The target was an Ecp2 effector protein domain-containing protein from the fungal family Ajellomycetaceae, and the sequence used may represent just one domain. Its binding site, built mainly from strands and loops, combined aromatic side chains with several aspartates.

Target sequence: MKISTFLVAAVGVVTQAVAAEWPLKFRGSEISCYDNGWSVNGNSPSIFEATAQFCNKYRGRNIDKEGYPPDEIVELKTPQGHPFKLWLYFWSHSQDSVIWDSDLCIKLYQDVIQGCEALKGYDVGRFMGGAARPGPTSWTAGIDCDNSSCPRFRKRFEKKRNTV

Starting design, a helical minibinder of 83 residues: DEEADELLEEILERAKAEFKEEMREDDEEFNEALQEKVYEKYKAVLEERGLLTEEVRQRLHAGVLKIKNREKREVRRERKAQQ

Here is the predicted structure of the unmutated complex.
């Protein structure tokens, strides 16, 4: 009996990387919603436009096998016209070269933005960033404030500090 | 909620420092081991404050993920600069 045949099959199933399943699901995506007090809501362009522009930039291109797909800093403006910087990334989990999947990228950003609104009760104005993926072995799209440049919600600590 | 915000901010700051090497590993997969280590370290503190809820656990998971991905960005930039 070749023990390695049965153990290799069982070990092959067991040795697949066990990635943590993310706690929230929305429209077939796993999502994570940041709650750090920094809004990433923007106008001209909106975050939906900004993420779609990022996602379309490399449509159909072969991305380096080292797994360093592009990330970008994008400048947006608040509804009041104040500039801030947004960090966007769309990272493959493959060690091989991969084709940039613009449609998946766009969908993942829509899922995290709209999913955090739906599941956490944020409106878009309170969206503080997050990440989305279809599963543990696929692309991850992430959106986050860059270098604390973003608008901050009114501090709850301001009330505490000012009244004491 | 406000108490949870303050405590989570402190926990995440401490976790970033204490698990610095694990946060900086540029593995291709986020793994549950780092998440579990942080949770196990701080669950007693959360429980003492009456804050050991599923919502707070989800927020802690998100916070660790955010830190990890920012560290991964920095590690990748360092490696690229050394080429």
């Amino acid at each position: 009996m070749k023990i390695s045949t049965f153990l290799v099959a069982a070990v092959g199933v067991v040795t697949q990387a066990v990635a943590a399943e993310w706690p929230l699901k929305f429209r077939g995506s796993e999502i994570s919603c940041y709650d750090n007090g920094w809004s990433v809501n923007g106008n001209s362009p909106s975050i939906f436009e900004a993420t779609a522009q990022f996602c379309n930039k490399y449509r159909g291109r072969n991305i380096d096998k080292e797994g360093y797909p592009p990330d970008e800093i994008v400048e947006l403006k608040t509804p009041q016209g104040h500039p801030f910087k947004l960090w966007l990334y769309f990272w493959s989990h493959s060690q091989d070269s991969v084709i940039w999947d613009s449609d998946l990228c766009i969908k993942l950003y829509q899922d995290v933005i709209q999913g955090c609104e739906a599941l956490k009760g944020y409106d878009v104005g309170r969206f503080m960033g997050g990440a989305a993926r279809p599963g543990p072995t696929s692309w991850t799209a992430g959106i986050d404030c860059d270098n604390s440049s973003c608008p901050r919600f009114r501090k709850r600590f301001e009330k505490k500090r000012n009244t004491v | 909620d406000e108490e949870a915000d303050e405590l989570l901010e402190e926990i995440l700051e401490r976790a970033k420092a204490e698990f610095k090497e694990e946060m900086r590993e540029d593995d291709e997969e986020f793994n549950e081991a780092l998440q579990e280590k942080v949770y196990e370290k701080y669950k007693a503190v959360l429980e003492e404050r009456g804050l050991l809820t599923e919502e707070v656990r989800q927020r802690l998971h998100a916070g660790v993920l955010k830190i990890k991905n920012r560290e991964k960005r920095e590690v990748r930039r360092e490696r690229k600069a050394q080429q």

All structures and effects on binding described here came from computation, not from experiments.

The starting binder engaged the site mostly through helix 3. Each mutant was made from the working design, meaning the best so far, and compared with it. Replacements were carried forward only when the mutant improved on that design. Target residues are labelled as such below, and all others belong to the binder.

## Mutant 1

The combination p.Glu6Asp/p.Lys66Trp/p.Arg70Glu was predicted to be very harmful, and no reliable bound arrangement emerged. In helix 1, Glu6 had rested against target Phe157. In helix 3, Lys66 had lain on target Tyr34, while Arg70 had formed a salt bridge with target Asp144 and a hydrogen bond to the backbone of target Cys145. Glutamate at 70 plausibly turned attraction into repulsion, although the other replacements may have contributed.

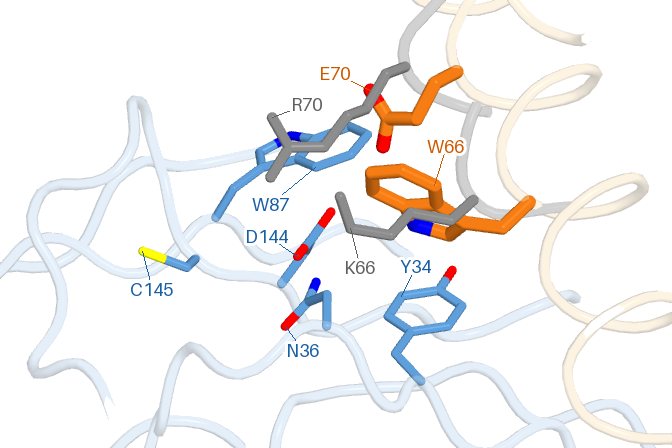
Replacements p.Lys66Trp/p.Arg70Glu are overlaid on the earlier pose, with old side chains gray, new ones orange, and target residues including Tyr34, Asp144 and Cys145 blue. Here and below, any dashes link polar atoms that lie close in one sampled model; a bond that most other predictions lack is treated as absent in the text.

## Mutant 2

Making p.Glu28Asn/p.Arg59Tyr was predicted to be harmless, with no real gain. In helix 2, Glu28 had hydrogen-bonded to target His93 and Gln95, whereas asparagine simply leaned on that histidine in a shifted pose. Tyr59 in helix 3 stayed against target Asp35 but could not reproduce arginine's salt bridge. These polar links therefore seemed dispensable in this setting.

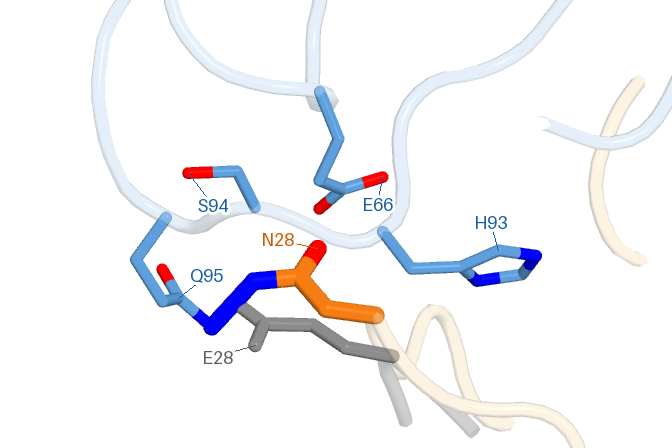
The p.Glu28Asn replacement is shown with target Glu66, His93, Ser94 and Gln95.

## Mutant 3

The pair p.Asp26Tyr/p.Leu65Tyr left predicted binding about the same. Loop residue 26, previously without a stable partner, reached target Glu66. In helix 3, Tyr65 kept leucine's contact with target Trp22 and extended to target Ala131 and Thr140. The binder shifted, gaining contacts such as a hydrogen bond from His61 to target Trp22, but Arg59 and Arg76 lost their packing. Gains and losses may have cancelled.

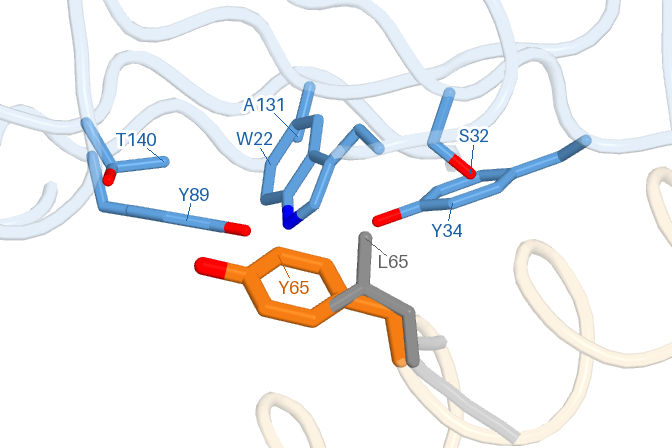
The p.Leu65Tyr replacement appears among target residues including Trp22, Ala131 and Thr140.

## Mutant 4

Together, p.Glu28Pro/p.Asn69Tyr were predicted to be helpful, and this mutant became the working design. Asn69 in helix 3 had touched target Tyr89 and Trp91, hydrogen-bonding to the former. In the adjusted pose, Tyr69 lay against both rings and target Thr140, and hydrogen-bonded to target His93 instead. A broad aromatic side chain probably covered this patch better than a small amide. Pro28 exchanged glutamate's hydrogen bonds for packing on target His93, and its rigidity may have suited the start of helix 2. Neither replacement could be credited alone.

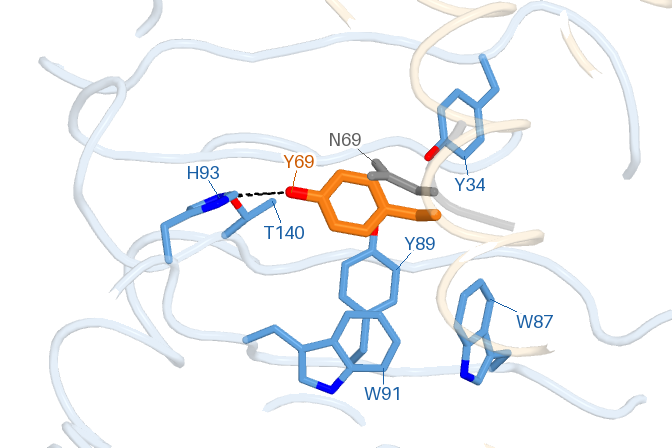
The p.Asn69Tyr replacement is drawn with target residues including Tyr89, Trp91, His93 and Thr140.

## Mutant 5

The prediction for p.Asp5Ser/p.Arg73Met was strongly harmful. Asp5 in helix 1 had only grazed target Lys155, and serine made no lasting contact. Arg73 in helix 3 had rested on target Trp87 while pairing with target Asp146. Methionine touched target Pro70, Asp71, Trp87, Tyr89 and Trp91, but offered no charge. The binder also moved, bringing Glu32 near the like-charged target Glu30. Broader packing apparently failed to repay these electrostatic costs.

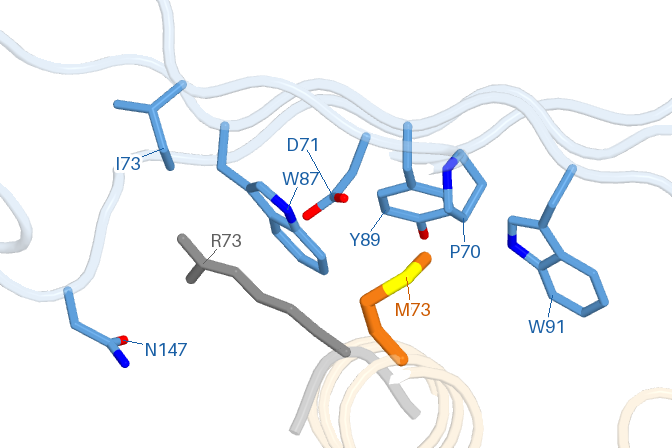
The p.Arg73Met replacement is shown with target residues including Asp71, Trp87, Tyr89 and Trp91.

## Mutant 6

Introducing p.Pro28Val/p.Tyr69Lys was predicted to be very harmful, and the binder could not be placed with confidence. Pro28 had contacted target His93, and Tyr69 had covered target Tyr89, Trp91 and Thr140. A flexible, charged lysine was probably a poor substitute for that ring, though valine's share remained unknown.

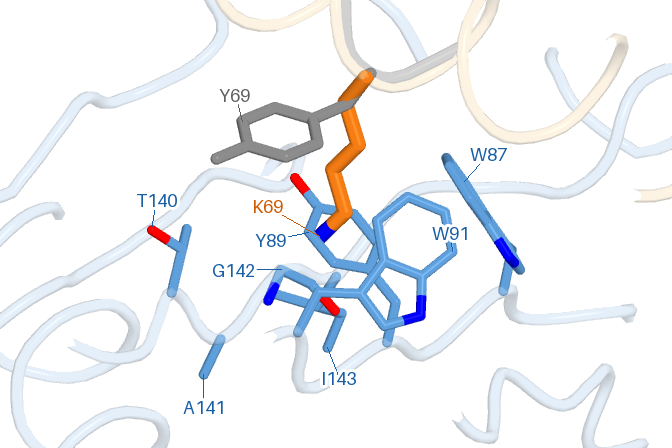
The p.Tyr69Lys replacement is overlaid on the earlier pose near target Trp87, Tyr89, Trp91 and Thr140.

## Mutant 7

The set p.Asp26Glu/p.Asp27Leu/p.Glu36Arg was predicted to be harmless but no better. Loop position 26 and helix 2 position 36 had no persistent target partner before or after, and loop position 27 lost only a glancing touch with target Gln95. As the pose shifted, target His93 hydrogen-bonded to Glu32 instead of Tyr69, suggesting that this particular tyrosine bond was replaceable.

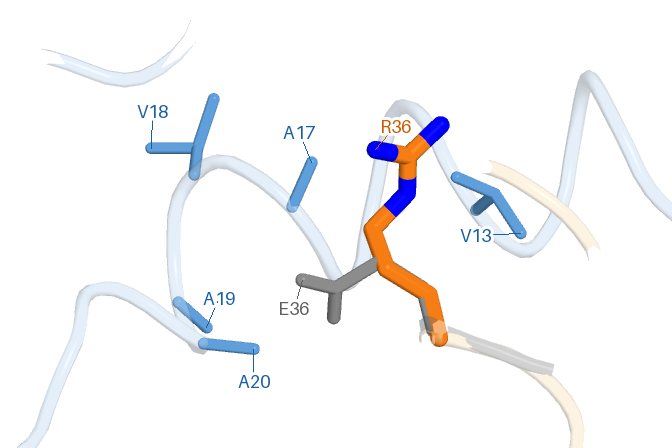
The p.Glu36Arg replacement appears with target Val13, Ala17, Val18, Ala19 and Ala20.

## Mutant 8

With p.Glu2Ile/p.Lys72Arg, the predicted effect was neutral. Position 2 in helix 1 gave up a faint contact with target Lys159. In helix 3, arginine lay against target Trp91 as Lys72 had, consistent with either long, positive side chain suiting the tryptophan ring.

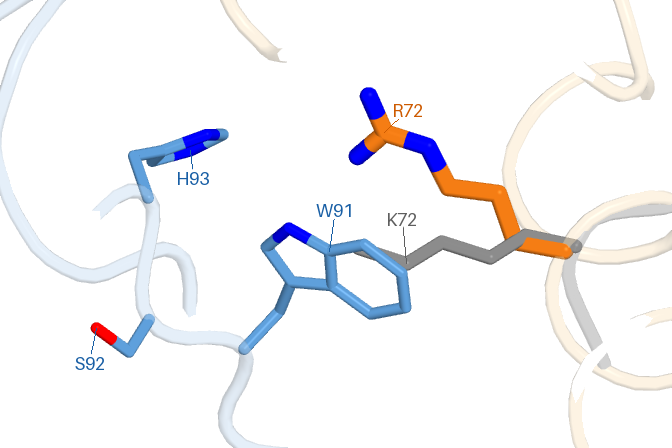
The p.Lys72Arg replacement is drawn beside target Trp91, Ser92 and His93.

## Mutant 9

The pair p.Pro28Thr/p.Lys72Asp was predicted to be harmful. Positions 28 and 72 still touched target His93 and Trp91, respectively, but the binder shifted. Phe30 and Gln35 gained contacts around target Trp22 and Pro23, while Gln58 and His61 lost packing on that proline. A short, negative aspartate may have suited the tryptophan less well, or the loss of Pro28 may have altered how helix 2 sat.

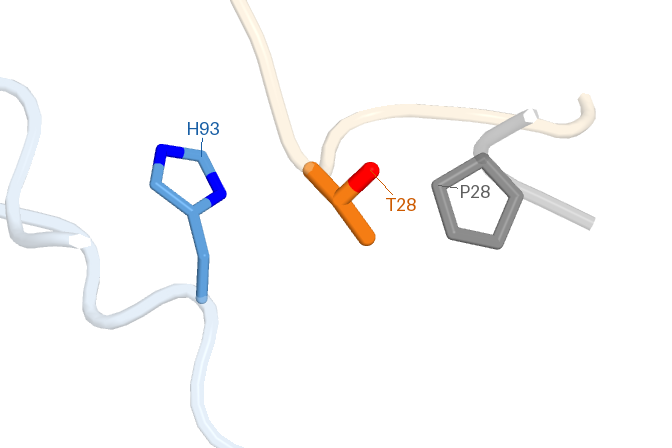
The p.Pro28Thr replacement is shown with target His93, the earlier binder overlaid on the new pose.

## Mutant 10

A large harmful effect was predicted for p.His61Phe/p.Tyr69Pro, with no dependable model of the complex. His61 in helix 3 had nestled against target Trp22 and Pro23, and phenylalanine kept a ring but removed its polar atoms. Proline at 69 removed the ring covering target Tyr89 and Trp91. Lacking a backbone amide hydrogen, it may also have distorted the main binding helix.

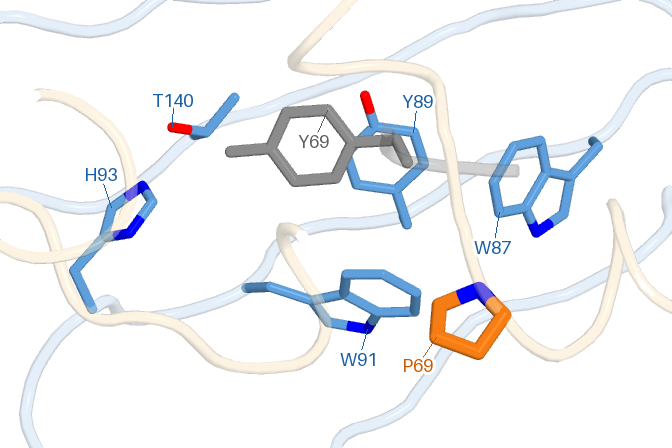
The p.Tyr69Pro replacement is overlaid on the earlier pose near target Tyr89, Trp91, His93 and Thr140.

## Mutant 11

Within helix 3, p.Arg57Lys/p.Arg73Met/p.Arg77Trp was predicted to be very harmful and left the binder's placement uncertain. Arg57 and Arg77 had merely brushed target Pro23 and Ile73, respectively, whereas Arg73 had formed a salt bridge with target Asp146. As in mutant 5, suspicion fell on losing that charge, although methionine was not tested alone.

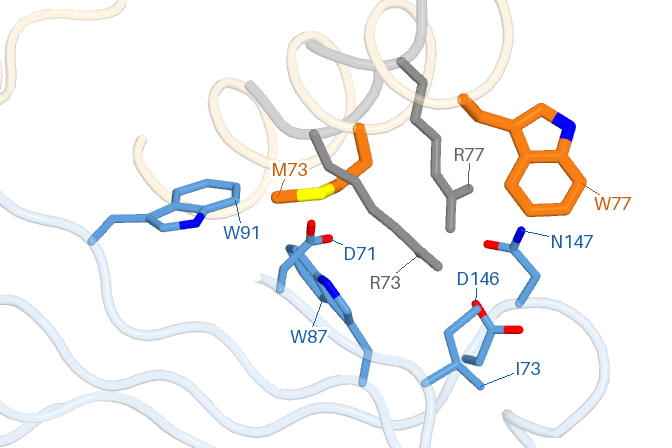
Replacements p.Arg73Met/p.Arg77Trp are overlaid on the earlier pose near target Ile73, Trp87 and Asp146.

## Mutant 12

Combining p.Ala62Arg/p.Arg70Glu was predicted to be strongly harmful, and the binder adopted a different pose. In helix 3, Arg62 kept alanine's contact with target Tyr34, reached target Phe153 and paired with target Asp144. Glu70, however, lost arginine's links to target Asp144, Cys145 and Asn147 and found no stable substitute. Echoing mutant 1, this suggested that an acid was poorly tolerated at 70, even with a new salt bridge elsewhere.

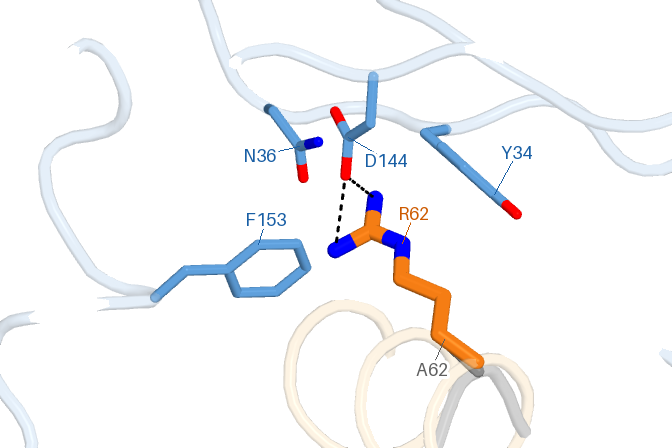
The p.Ala62Arg replacement is shown with target Tyr34, Asn36, Asp144 and Phe153, the earlier binder overlaid on the new pose.

## Mutant 13

The set p.Glu29Asp/p.Gln58Arg/p.Lys66Arg was predicted to be helpful and was carried into the working design. Arg66 preserved lysine's packing on target Tyr34 and hydrogen bond to target Asn36, adding a bond to that asparagine's backbone and a salt bridge with target Asp144. Arginine's broad guanidinium group can serve several partners at once, which offered a plausible, though unisolated, explanation.

Asp29 in helix 2 acquired only a light touch with target His93. Arg58 in helix 3 retained target Leu24 but lost glutamine's contacts with target Pro23 and Lys120. The pose shifted, giving Asp26 a backbone hydrogen bond with target Gln95 and breaking the bond between Tyr69 and target His93.

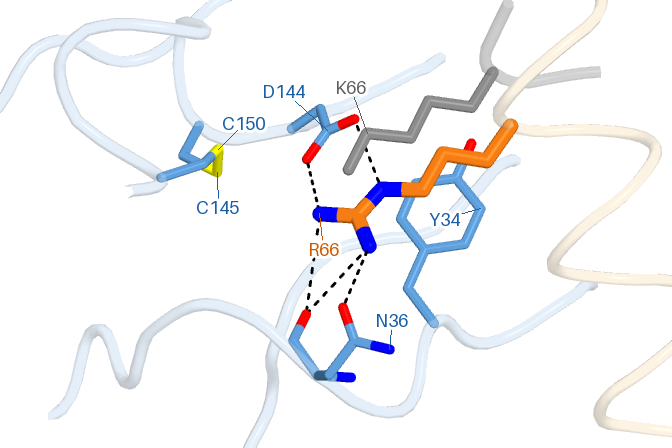
The p.Lys66Arg replacement appears among target residues including Tyr34, Asn36 and Asp144.

## Mutant 14

For p.Glu36Phe/p.His61Ile/p.Arg76Asp, the prediction was very harmful, and no trustworthy pose was found. Glu36 had by now come to rest on target Ala20. His61 had contacted target Trp22 and Pro23 and hydrogen-bonded to target Ser32. Arg76 in helix 3 had lain against target Tyr68 and Trp91 and bonded to the backbone of target Tyr68 and Pro69. Isoleucine and aspartate side chains could not donate such hydrogen bonds, which may explain part of the loss.

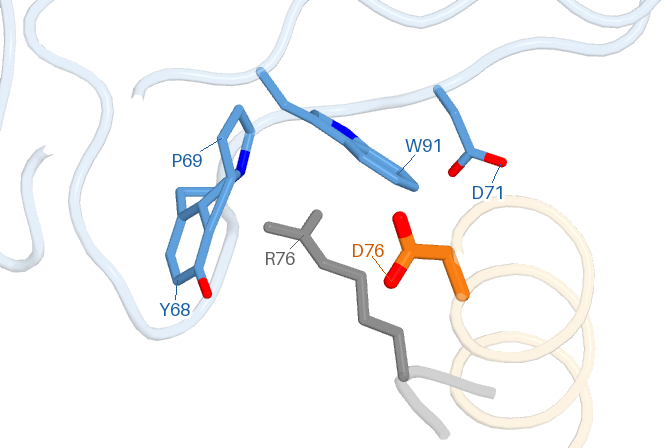
The p.Arg76Asp replacement is overlaid on the earlier pose near target Tyr68, Pro69, Asp71 and Trp91.

## Mutant 15

The pair p.Glu36Val/p.Arg59Lys was predicted to be very harmful, leaving the bound arrangement unresolved. Glu36 had touched target Ala20, and Arg59 had paired with target Asp35. These contacts did not readily explain the result, since lysine kept the charge and earlier mutants had tolerated Tyr59 and Arg36. Valine's low helix propensity was one possible factor.

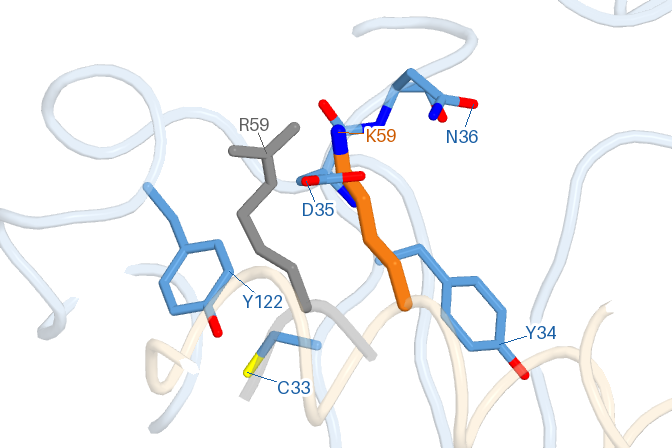
The p.Arg59Lys replacement is overlaid on the earlier pose near target Tyr34, Asp35 and Tyr122.

## Mutant 16

Making p.Arg66Ile/p.Arg79His was predicted to be severely harmful, and no convincing complex emerged. Arg79 in helix 3 had lacked a steady partner, so position 66 was the likelier cause. Short, branched and nonpolar, isoleucine could reproduce neither arginine's hydrogen bonds with target Asn36 nor its salt bridge with target Asp144.

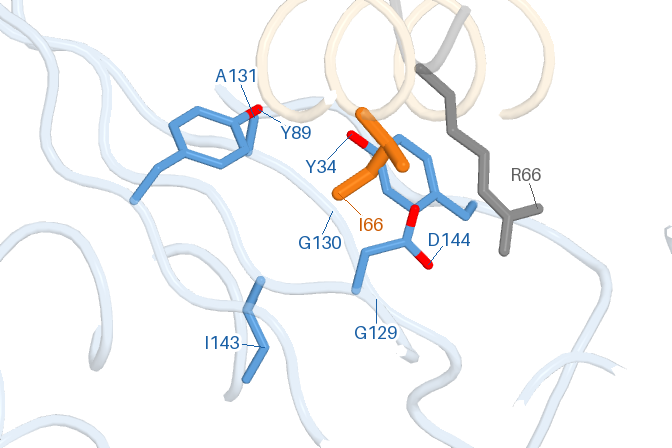
The p.Arg66Ile replacement is overlaid on the earlier pose near target Tyr34, Tyr89 and Asp144.

## Mutant 17

The replacements p.Glu10Asp/p.Glu25Gln were predicted to be harmful. Position 10 in helix 1 had no regular target contact in either form, and loop position 25 lost only a marginal one with target Tyr68. The binder nevertheless shifted, separating Asp26 from target Gln95, and Arg57 and His61 from target Pro23. The replaced residues' own contacts did not account for this movement.

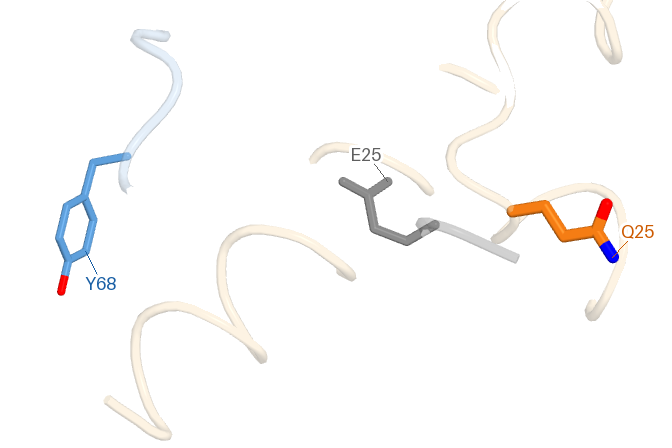
The p.Glu25Gln replacement is drawn with target Tyr68.

## The resulting design

Mutant 13 was the best overall, with predicted binding far better than that of the starting design. It carried p.Glu28Pro/p.Glu29Asp/p.Gln58Arg/p.Lys66Arg/p.Asn69Tyr.

Final sequence: DEEADELLEEILERAKAEFKEEMREDDPDFNEALQEKVYEKYKAVLEERGLLTEEVRRRLHAGVLRIKYREKREVRRERKAQQ

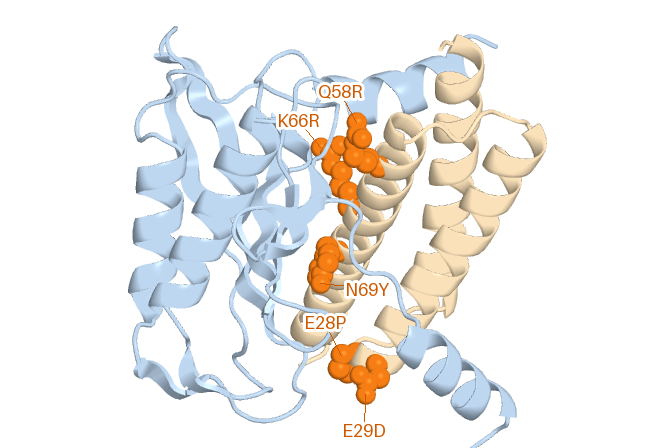
The whole final complex shows the target in pale blue and the binder in pale orange, with side chains that differ from the start as orange spheres.

## What the target wanted

Because replacements always came in groups, preferences at single positions remained inferences. The predictions favored an interface carried by helix 3, with an aromatic ring at 69 against target Tyr89 and Trp91. They also favored long, positive side chains facing the acidic residues: Arg66 and Arg70 at target Asp144, and Arg73 between target Trp87 and Asp146. His61 and Arg76 supplied both packing and hydrogen bonds. There appeared to be room for leucine or tyrosine at 65 against target Trp22, and lysine or arginine at 72 against target Trp91, while proline at 28 fitted beside target His93.

The predictions disfavored mutants with acids at 70, 72 or 76, nonpolar side chains at 61, 66 or 73, or lysine or proline at 69. Hydrophobic replacements at 36 also warranted caution. Overall, they favored covering the target's aromatic surface while keeping the charged partners of target Asp144 and Asp146 in place.